Shaping a minibinder against a probable RNA 2'-phosphotransferase

The surface this binder covered had two parts: a helical face rich in aromatic and aliphatic side chains, and a neighbouring stretch of loops and short strands with an exposed tryptophan and several charged residues nearby. It belongs to a probable RNA 2'-phosphotransferase from an unclassified Ruminococcus. Every structure and binding outcome below was predicted by computer, and none was measured.

Target sequence: MKPCYYSFCCRLPGGGRFNDFIKCILAYLKHPRAFPPSAFHTSLHHFFLGGGHGIIIPRDGVEIPDKLYHVTFEKNLDNFLKEGISSACGVVFLTDSFQTLEDYLEWKQIHRKNWDKIFLLTINTKLCRKQGIGICKISRDREFIAQSVPPEAIVACEIFQERLASNRHGN

Starting binder, 79 residues: MTKEEALEKGFKKLLEAIEDSGIKVTKEEEKKLKKFLNKAMATFGGDELLEKYDFSPAEVAQMFMIYAAKYLEKEAKKQ

Structure prediction before any mutation:
């Protein structure tokens, strides 16, 4: 098995998620009108939820909101609150947009019919910076990434579905 | 570093990762891939970030992959 030494190449068993994604891009470029193949969503899912891996070194001067949010399932909650937030791909996705959170959850849940409770974690970005953890904005949308979130930076935890219900009632 | 220099160095870094993974890319595929990745970067606001901030070649390579994924997800949803 050939080891993956680059931060962007995951050290997954078999190393196949990066390869599958690259092959999918090349197939798209060869036959754009035949896209998508039936397996594409699985490859993108693996890239975002466990297939992509990178080390981001954010720089000073990036405008970062004071608060960002992360959502997680109940099974992860105790570990995240105790040890902080990390992921197998080495990148934690954060946002200040509830629409972006809903889109992210829809993606993670595409193959599930029954939902666990979803928890909304509020992140104080100044506390991340105090511990030397940078946050980088990665799109025109409200998408940000960090290598991790220390447990001290998690300043609130609430049930996401209940927060959404409160917002829809206008107050 | 200029946006163009960042894009070039980031693309070179990504090609190294692709080659290390065992995928051979022809020169024609390389040109199409570069054009596509630059288009994805521009489509999702990466160009503005590259002009405002300095990113390492590895960070730009990761931006390429993230934006390529977003682009292909959008293309898949057109069905």
């Amino acid at each position: 098995m050939k080891p993956c030494y680059y931060s962007f190449c995951c050290r997954l068993p078999g190393g196949g998620r990066f390869n599958d994604f690259i092959k999918c891009i090349l197939a798209y470029l060869k036959h754009p009108r035949a896209f998508p193949p039936s397996a594409f969503h699985t490859s993108l899912h693996h890239f975002f939820l466990g297939g992509g891996h990178g080390i981001i070194i954010p720089r000073d001067g990036v405008e970062i909101p004071d608060k960002l949010y992360h959502v997680t399932f109940e099974k992860n909650l105790d570990n995240f609150l105790k040890e902080g937030i990390s992921s197998a791909c080495g990148v934690v996705f954060l946002t200040d947009s509830f629409q972006t959170l809903e889109d992210y959850l829809e993606w993670k849940q595409i193959h599930r019919k029954n939902w666990d409770k979803i928890f909304l974690l509020t992140i104080n970005t100044k506390l991340c910076r105090k511990q030397g953890i940078g946050i980088c904005k990665i799109s025109r949308d409200r998408e940000f990434i960090a290598q991790s979130v220390p447990p001290e930076a998690i300043v609130a935890c609430e049930i996401f579905q209940e927060r959404l219900a409160s917002n829809r009632h206008g107050n | 570093m200029t946006k163009e220099e960042a894009l070039e160095k980031g693309f070179k870094k990504l090609l190294e990762a692709i080659e290390d993974s065992g995928i051979k890319v022809t020169k024609e595929e390389e040109k199409k891939l570069k054009k596509f990745l630059n288009k994805a970067m521009a489509t999702f606001g990466g160009d503005e970030l590259l002009e405002k901030y300095d990113f390492s070649p590895a960070e730009v390579a990761q931006m390429f992959m993230i934006y390529a994924a977003k682009y292909l997800e959008k293309e898949a949803k057109k069905q």

At the start, binder helices 1, 2 and 4 lay against the helical face, around target Phe18, Phe21, Ile22 and Tyr28. Each variant was made from the best design so far, called the parent, and compared with it.

1. M1P+K12E+S56A+Y71F: predicted binding improved greatly over the starting design. At the binder's N-terminus, Pro1 met target Trp107 and Gln109, and loop residue Ala56 met target Tyr104, where the old residues had held no steady contact. Phe71 in helix 4 settled more fully against target Tyr28, while position 12 stayed out of the interface. Added nonpolar contact plausibly helped, though credit could not be divided. This became the parent.

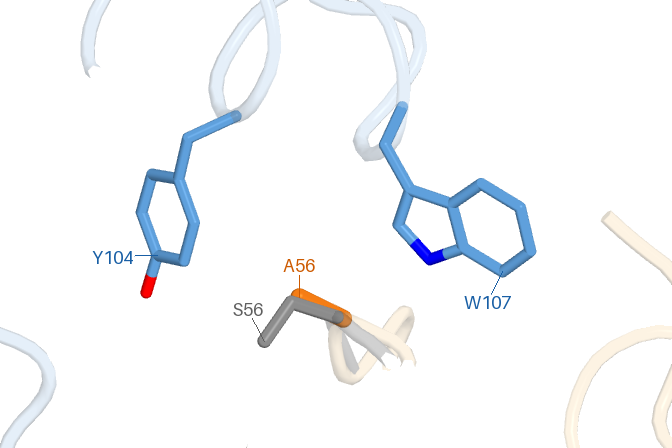
S56A near target Tyr104 and Trp107, with the old side chain overlaid in gray, the new one in orange and target residues in blue. Here and below, any dashes link polar atoms that lie close in one sampled model; only those that persist from model to model count as bonds in the text.

2. The predicted effect of A17I on affinity was detrimental. In helix 1, alanine had touched target Phe18 and Pro58; isoleucine kept only Phe18, and binder Asp20 lost its salt bridge to target Arg59. The branched side chain may have been too bulky here.

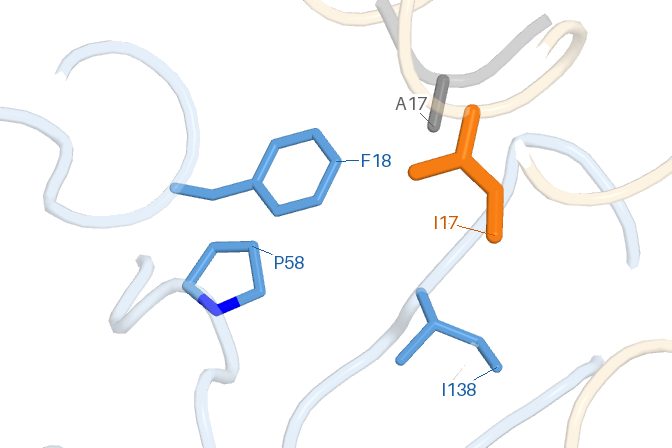
A17I with target Phe18, Pro58 and Ile138.

3. Against the parent, P1M+F55Y+A56P+Q62N ranked far lower for predicted binding. The pose shifted and every changed position lost its grip, including binder loop residue 55 on target Ala88, Cys89 and Trp107, and helix 4 residue 62 on target Ile56, Val91 and Ile145. No single change could be blamed.

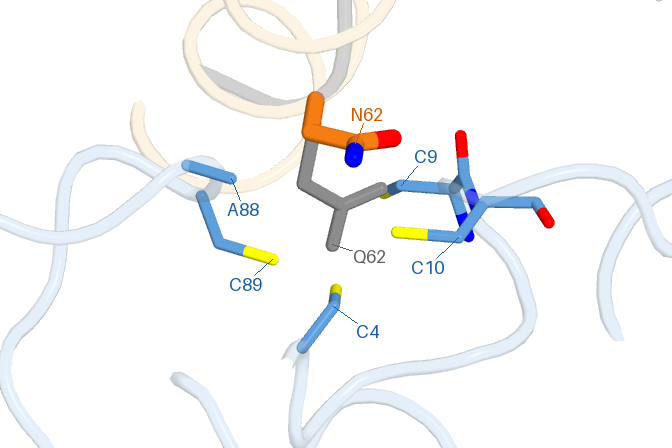
Q62N, with the parent overlaid on the new pose, near target Cys9, Ala88 and Cys89.

4. Modelling suggested that K9H+F36Q+P57L+L72R left affinity far lower, and the binder could not be placed reliably. In the parent, Lys9 and Pro57 had flanked target Trp107, while Phe36 (helix 2) and Leu72 (helix 4) covered target Ile25 and Tyr28. Putting polar groups onto that greasy face was one plausible cost.

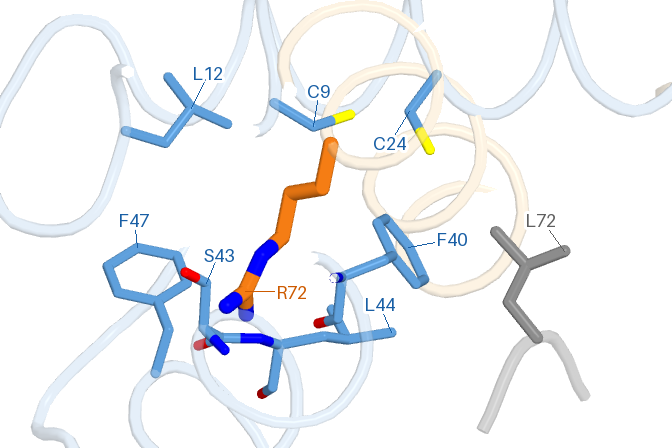
L72R overlaid on the parent's pose, near target Cys24, Phe40 and Leu44.

5. Following S21V, predicted affinity was about unchanged. At the end of helix 1, valine kept serine's contact with target Phe18 and also touched target Asn19. The extra contact brought no clear benefit, so the parent stayed.

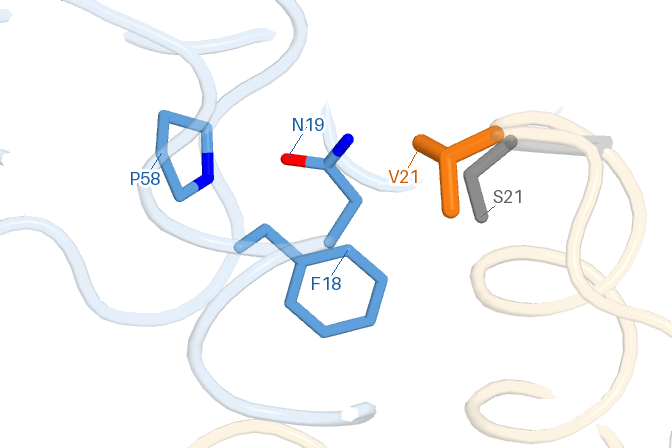
S21V with target Phe18, Asn19 and Pro58.

6. A17S+S21E+F36Y+A69S was probably far looser than the parent, with no dependable predicted pose. Each change added polarity against hydrophobic target residues: Phe18 for binder positions 17 and 21, Ile25 and Leu29 for 36, and Phe21 and Phe48 for 69. Burying polar groups is costly, which may explain the combined loss.

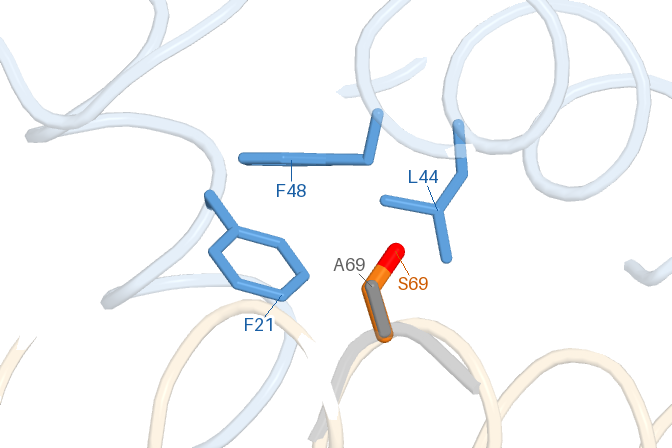
A69S overlaid on the parent's pose, near target Phe21, Leu44 and Phe48.

7. I66V: predicted binding deteriorated. In helix 4, isoleucine had only grazed target Cys89 and Gly90, and valine instead brushed target Phe48 and Ile56. Such faint contacts did not explain the drop.

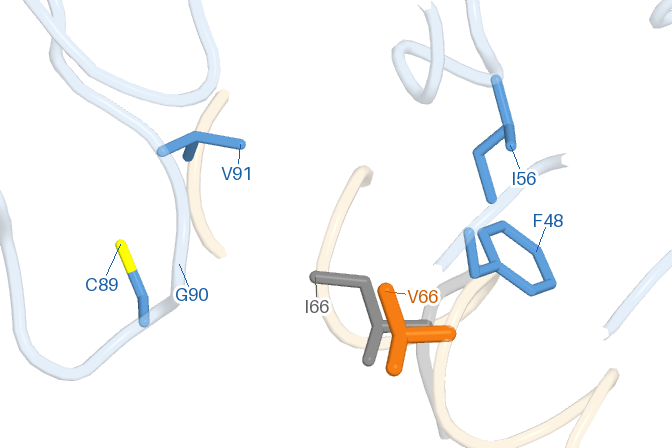
I66V with target Phe48, Ile56, Cys89 and Gly90.

8. The expected effect of K9I on affinity was strongly detrimental. This helix 1 position still touched target Trp107, but binder Phe55 lost target Ala88, and binder Glu59 lost its salt bridge to target Lys108. A long, positively charged side chain may suit the tryptophan ring better than a short, branched one.

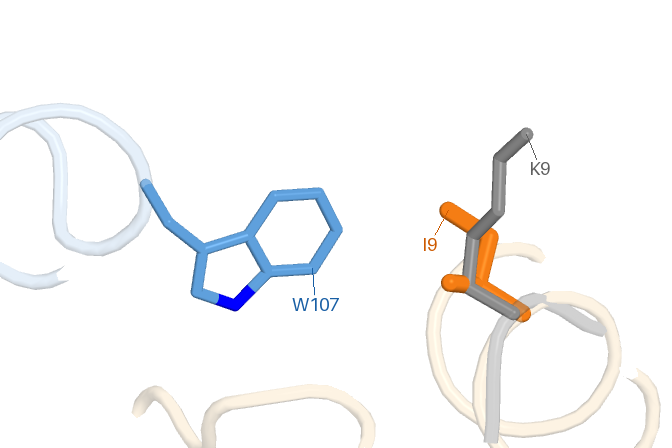
K9I beside target Trp107.

9. E73W+Q79V ranked below the parent for predicted binding. Helix 4 residue 73, formerly just skimming target His45, reached target Leu44 and Trp107, while the C-terminal residue moved from target Pro37 to Pro36. The pose shifted, pulling binder Pro1 and Lys9 off Trp107, so the new contacts apparently came at the expense of better ones.

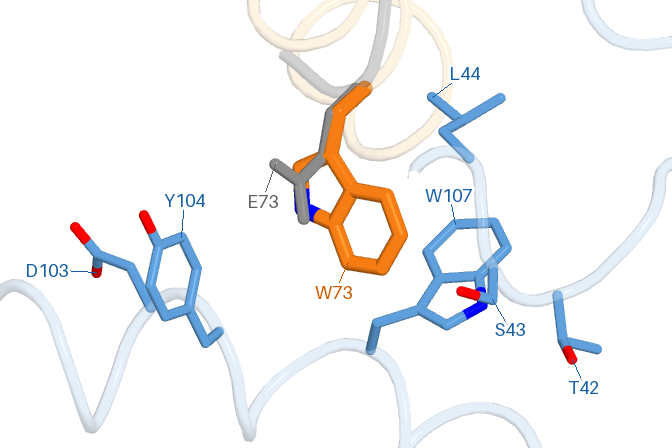
E73W, with the parent overlaid on the new pose, near target Leu44, Tyr104 and Trp107.

10. The model suggested that E29S+L72A lowered affinity. Position 29 in helix 2 remained marginal to target Leu26. Binder Leu72 had spanned target Phe21, Ile25, Tyr28, Phe35 and Phe40, whereas alanine reached only Phe40, and binder Glu75 lost its hold on Tyr28. Emptying that hydrophobic pocket was the likelier cause, though it was not isolated.

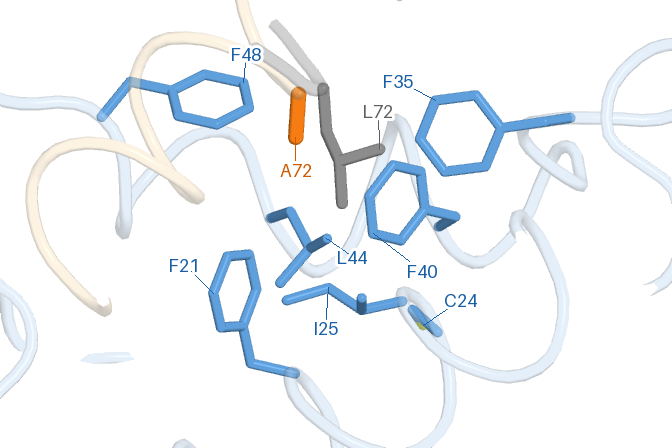
L72A with target Phe21, Ile25, Phe35 and Phe40.

11. After E75N, predicted affinity decreased. Late in helix 4, glutamate had hydrogen-bonded to target Tyr28 and rested against target Phe35. The shorter asparagine did neither, and binder Phe36 and Phe71 also lost Tyr28. Glutamate's reach seemed to secure this corner.

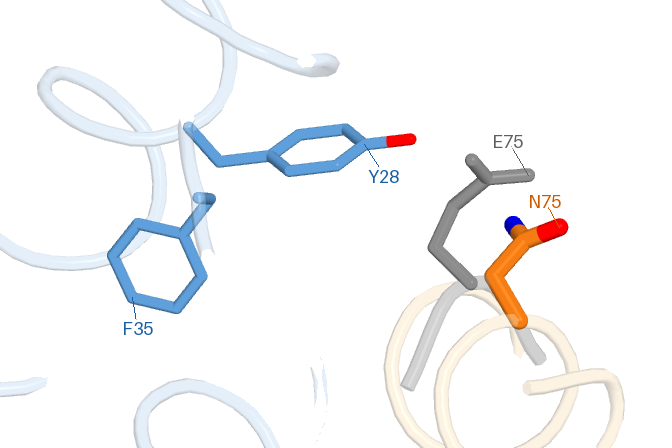
E75N with target Tyr28 and Phe35.

12. E59Q was probably tighter than the parent, by prediction. Early in helix 4, glutamine gave up glutamate's salt bridge to target Lys108 and hydrogen bond to target Tyr104, but bonded to the backbone of target Val91. Binder Ala56 and Ala58 also gained target Phe93. A neutral amide, which can donate hydrogen bonds, probably suited this partly nonpolar spot better than a charge. This became the parent.

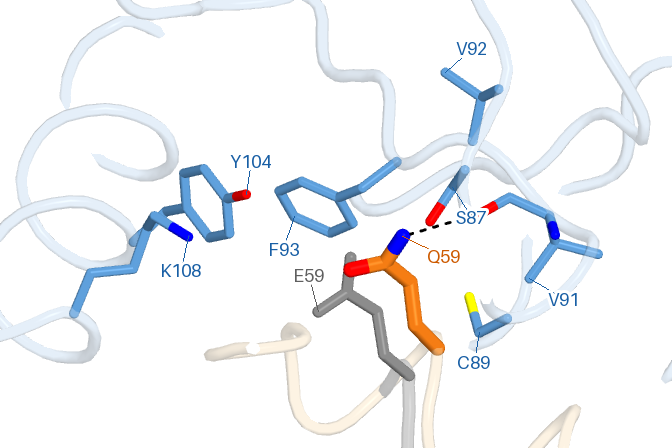
E59Q with target Val91, Phe93, Tyr104 and Lys108.

13. P1Y: predicted binding deteriorated sharply, and no trustworthy pose emerged. The binder's terminal proline had sat against target Trp107. Its compact, rigid ring may have fitted there in a way tyrosine could not.

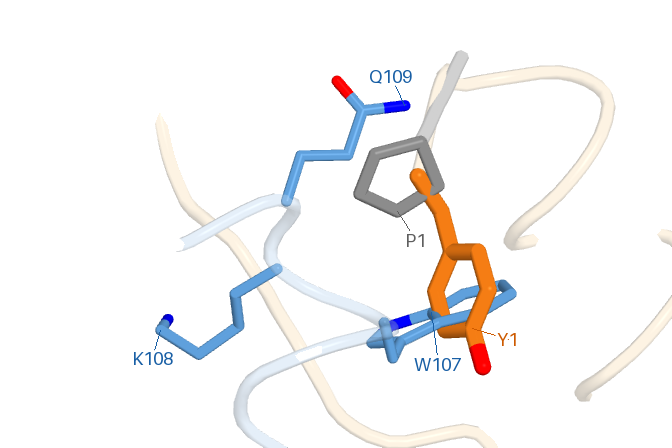
P1Y overlaid on the parent's pose, near target Trp107, Lys108 and Gln109.

14. For E16L, the computed effect on affinity was very detrimental. In helix 1, glutamate had lain along target Arg140 and hydrogen-bonded to its backbone. Leucine cannot make that bond and found no stable partner, suggesting that this edge needed a polar side chain.

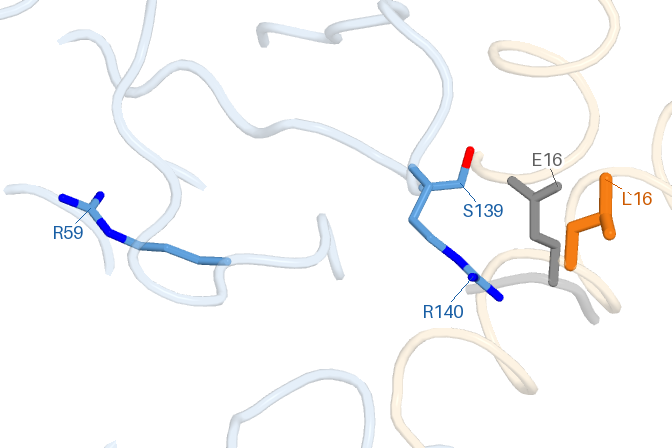
E16L with target Arg59, Ser139 and Arg140.

15. K9R+S21K+E29A+A76M ranked about level with the parent for predicted binding. Binder Arg9 kept target Trp107, consistent with a preference for long cations. Binder Lys21 traded hydrogen bonds to target Asn19 for a salt bridge to target Asp60, and Ala29 lost a faint touch on target Leu26. In helix 4, Met76 reached target His41, Leu44 and Phe48. Gains and losses may have cancelled, and the parent stayed.

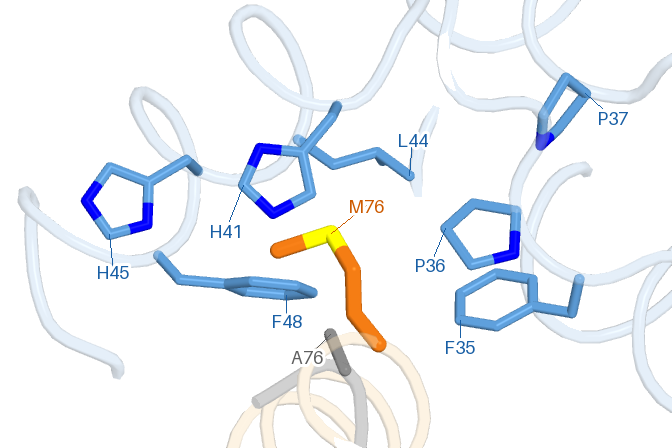
A76M with target Pro36, His41, Leu44 and Phe48.

16. Modelling indicated that A17V+D54S+A68P+L72Q reduced affinity. Binder Val17 added target Ile138, and loop residue Ser54 kept the backbone bond to target Lys108. In helix 4, however, positions 68, 69 and 72 all left target Phe21, and Gln72 also lost target Ile25 and Tyr28. A mid-helix proline and a polar residue in the pocket were both suspects.

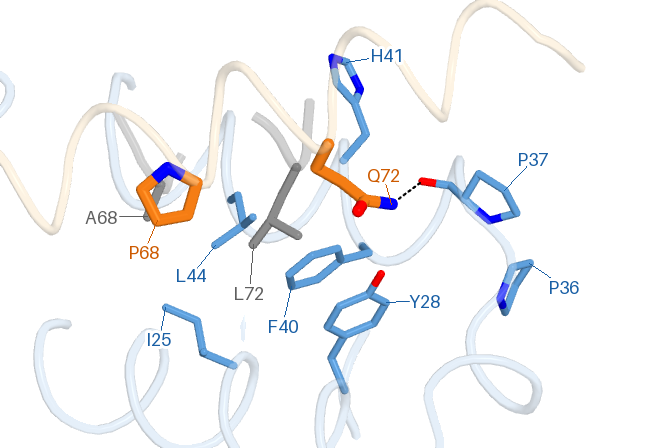
L72Q and A68P with target Ile25, Tyr28, Phe40 and Leu44.

17. With P1M, predicted affinity fell steeply. Methionine did not hold target Trp107, the pose shifted, and binder Lys9 lost the tryptophan too. This isolated reversal suggested that proline anchored the terminus and had contributed to the first variant's gain.

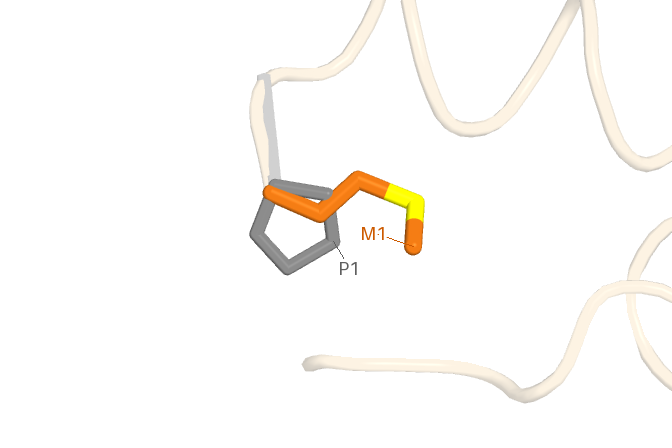
P1M, with the parent overlaid on the new pose and no target residue near enough to draw.

18. Q62Y+I66K was probably tighter than the parent in the model. In helix 4, Tyr62 kept target Val91 and Ile145, gave up Ile56 and added Gly90. Lys66 hydrogen-bonded to the backbone of target Cys89, which isoleucine had only grazed. A broad ring and a long hydrogen-bond donor plausibly suited this target loop, though their effects were not separated. Both were kept.

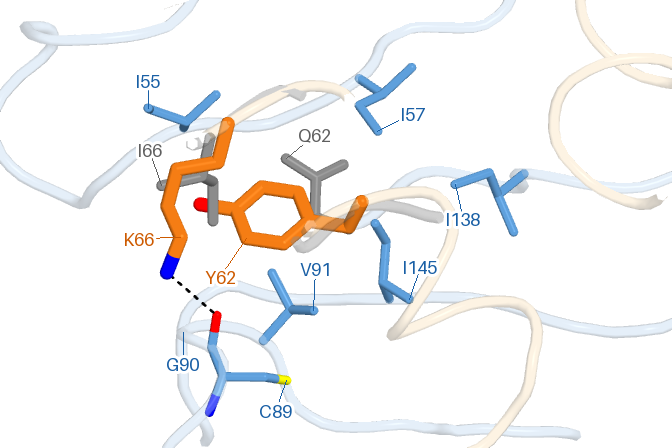
Q62Y and I66K with target Cys89, Gly90, Val91 and Ile145.

That variant was the best overall. It carried M1P+K12E+S56A+E59Q+Q62Y+I66K+Y71F and was predicted to bind far better than the start, with a confidently modelled interface.

Final binder: PTKEEALEKGFEKLLEAIEDSGIKVTKEEEKKLKKFLNKAMATFGGDELLEKYDFAPAQVAYMFMKYAAKFLEKEAKKQ

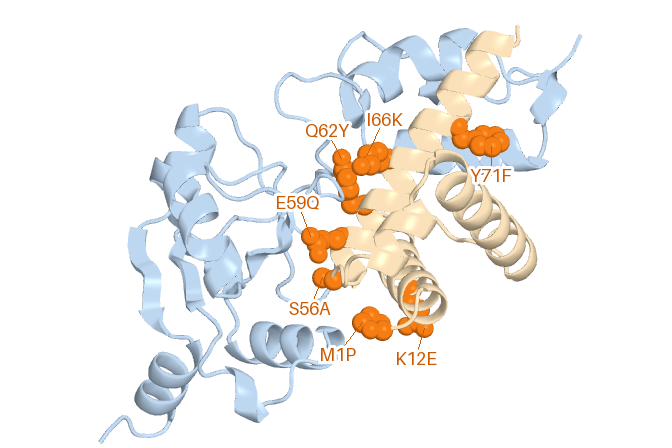
The final complex, with the target pale blue, the binder pale orange and side chains that differ from the start as orange spheres.

On this target, the predictions favored nonpolar cover over the helical face: binder Ala17 against target Phe18, Ala69 against Phe21, and the larger Phe36, Phe71 and Leu72 around Tyr28, with Glu75 supplying a hydrogen bond. At target Trp107, they favored proline at binder position 1 and a long, positive side chain at 9. Along target Cys89 to Phe93, they favored Gln59 and, as a pair, Tyr62 and Lys66, combining nonpolar contact with hydrogen bonds to the backbone. Beside target Arg140, they favored binder Glu16, while binder position 21 tolerated some variation.

The predictions disfavored replacing binder Pro1, putting isoleucine at 9 or 17, shortening 66 or 75, and making 16 hydrophobic. Combinations that shrank Leu72 or brought polar groups onto the hydrophobic face also fared worse, as did those that disturbed the pose, even when new contacts appeared.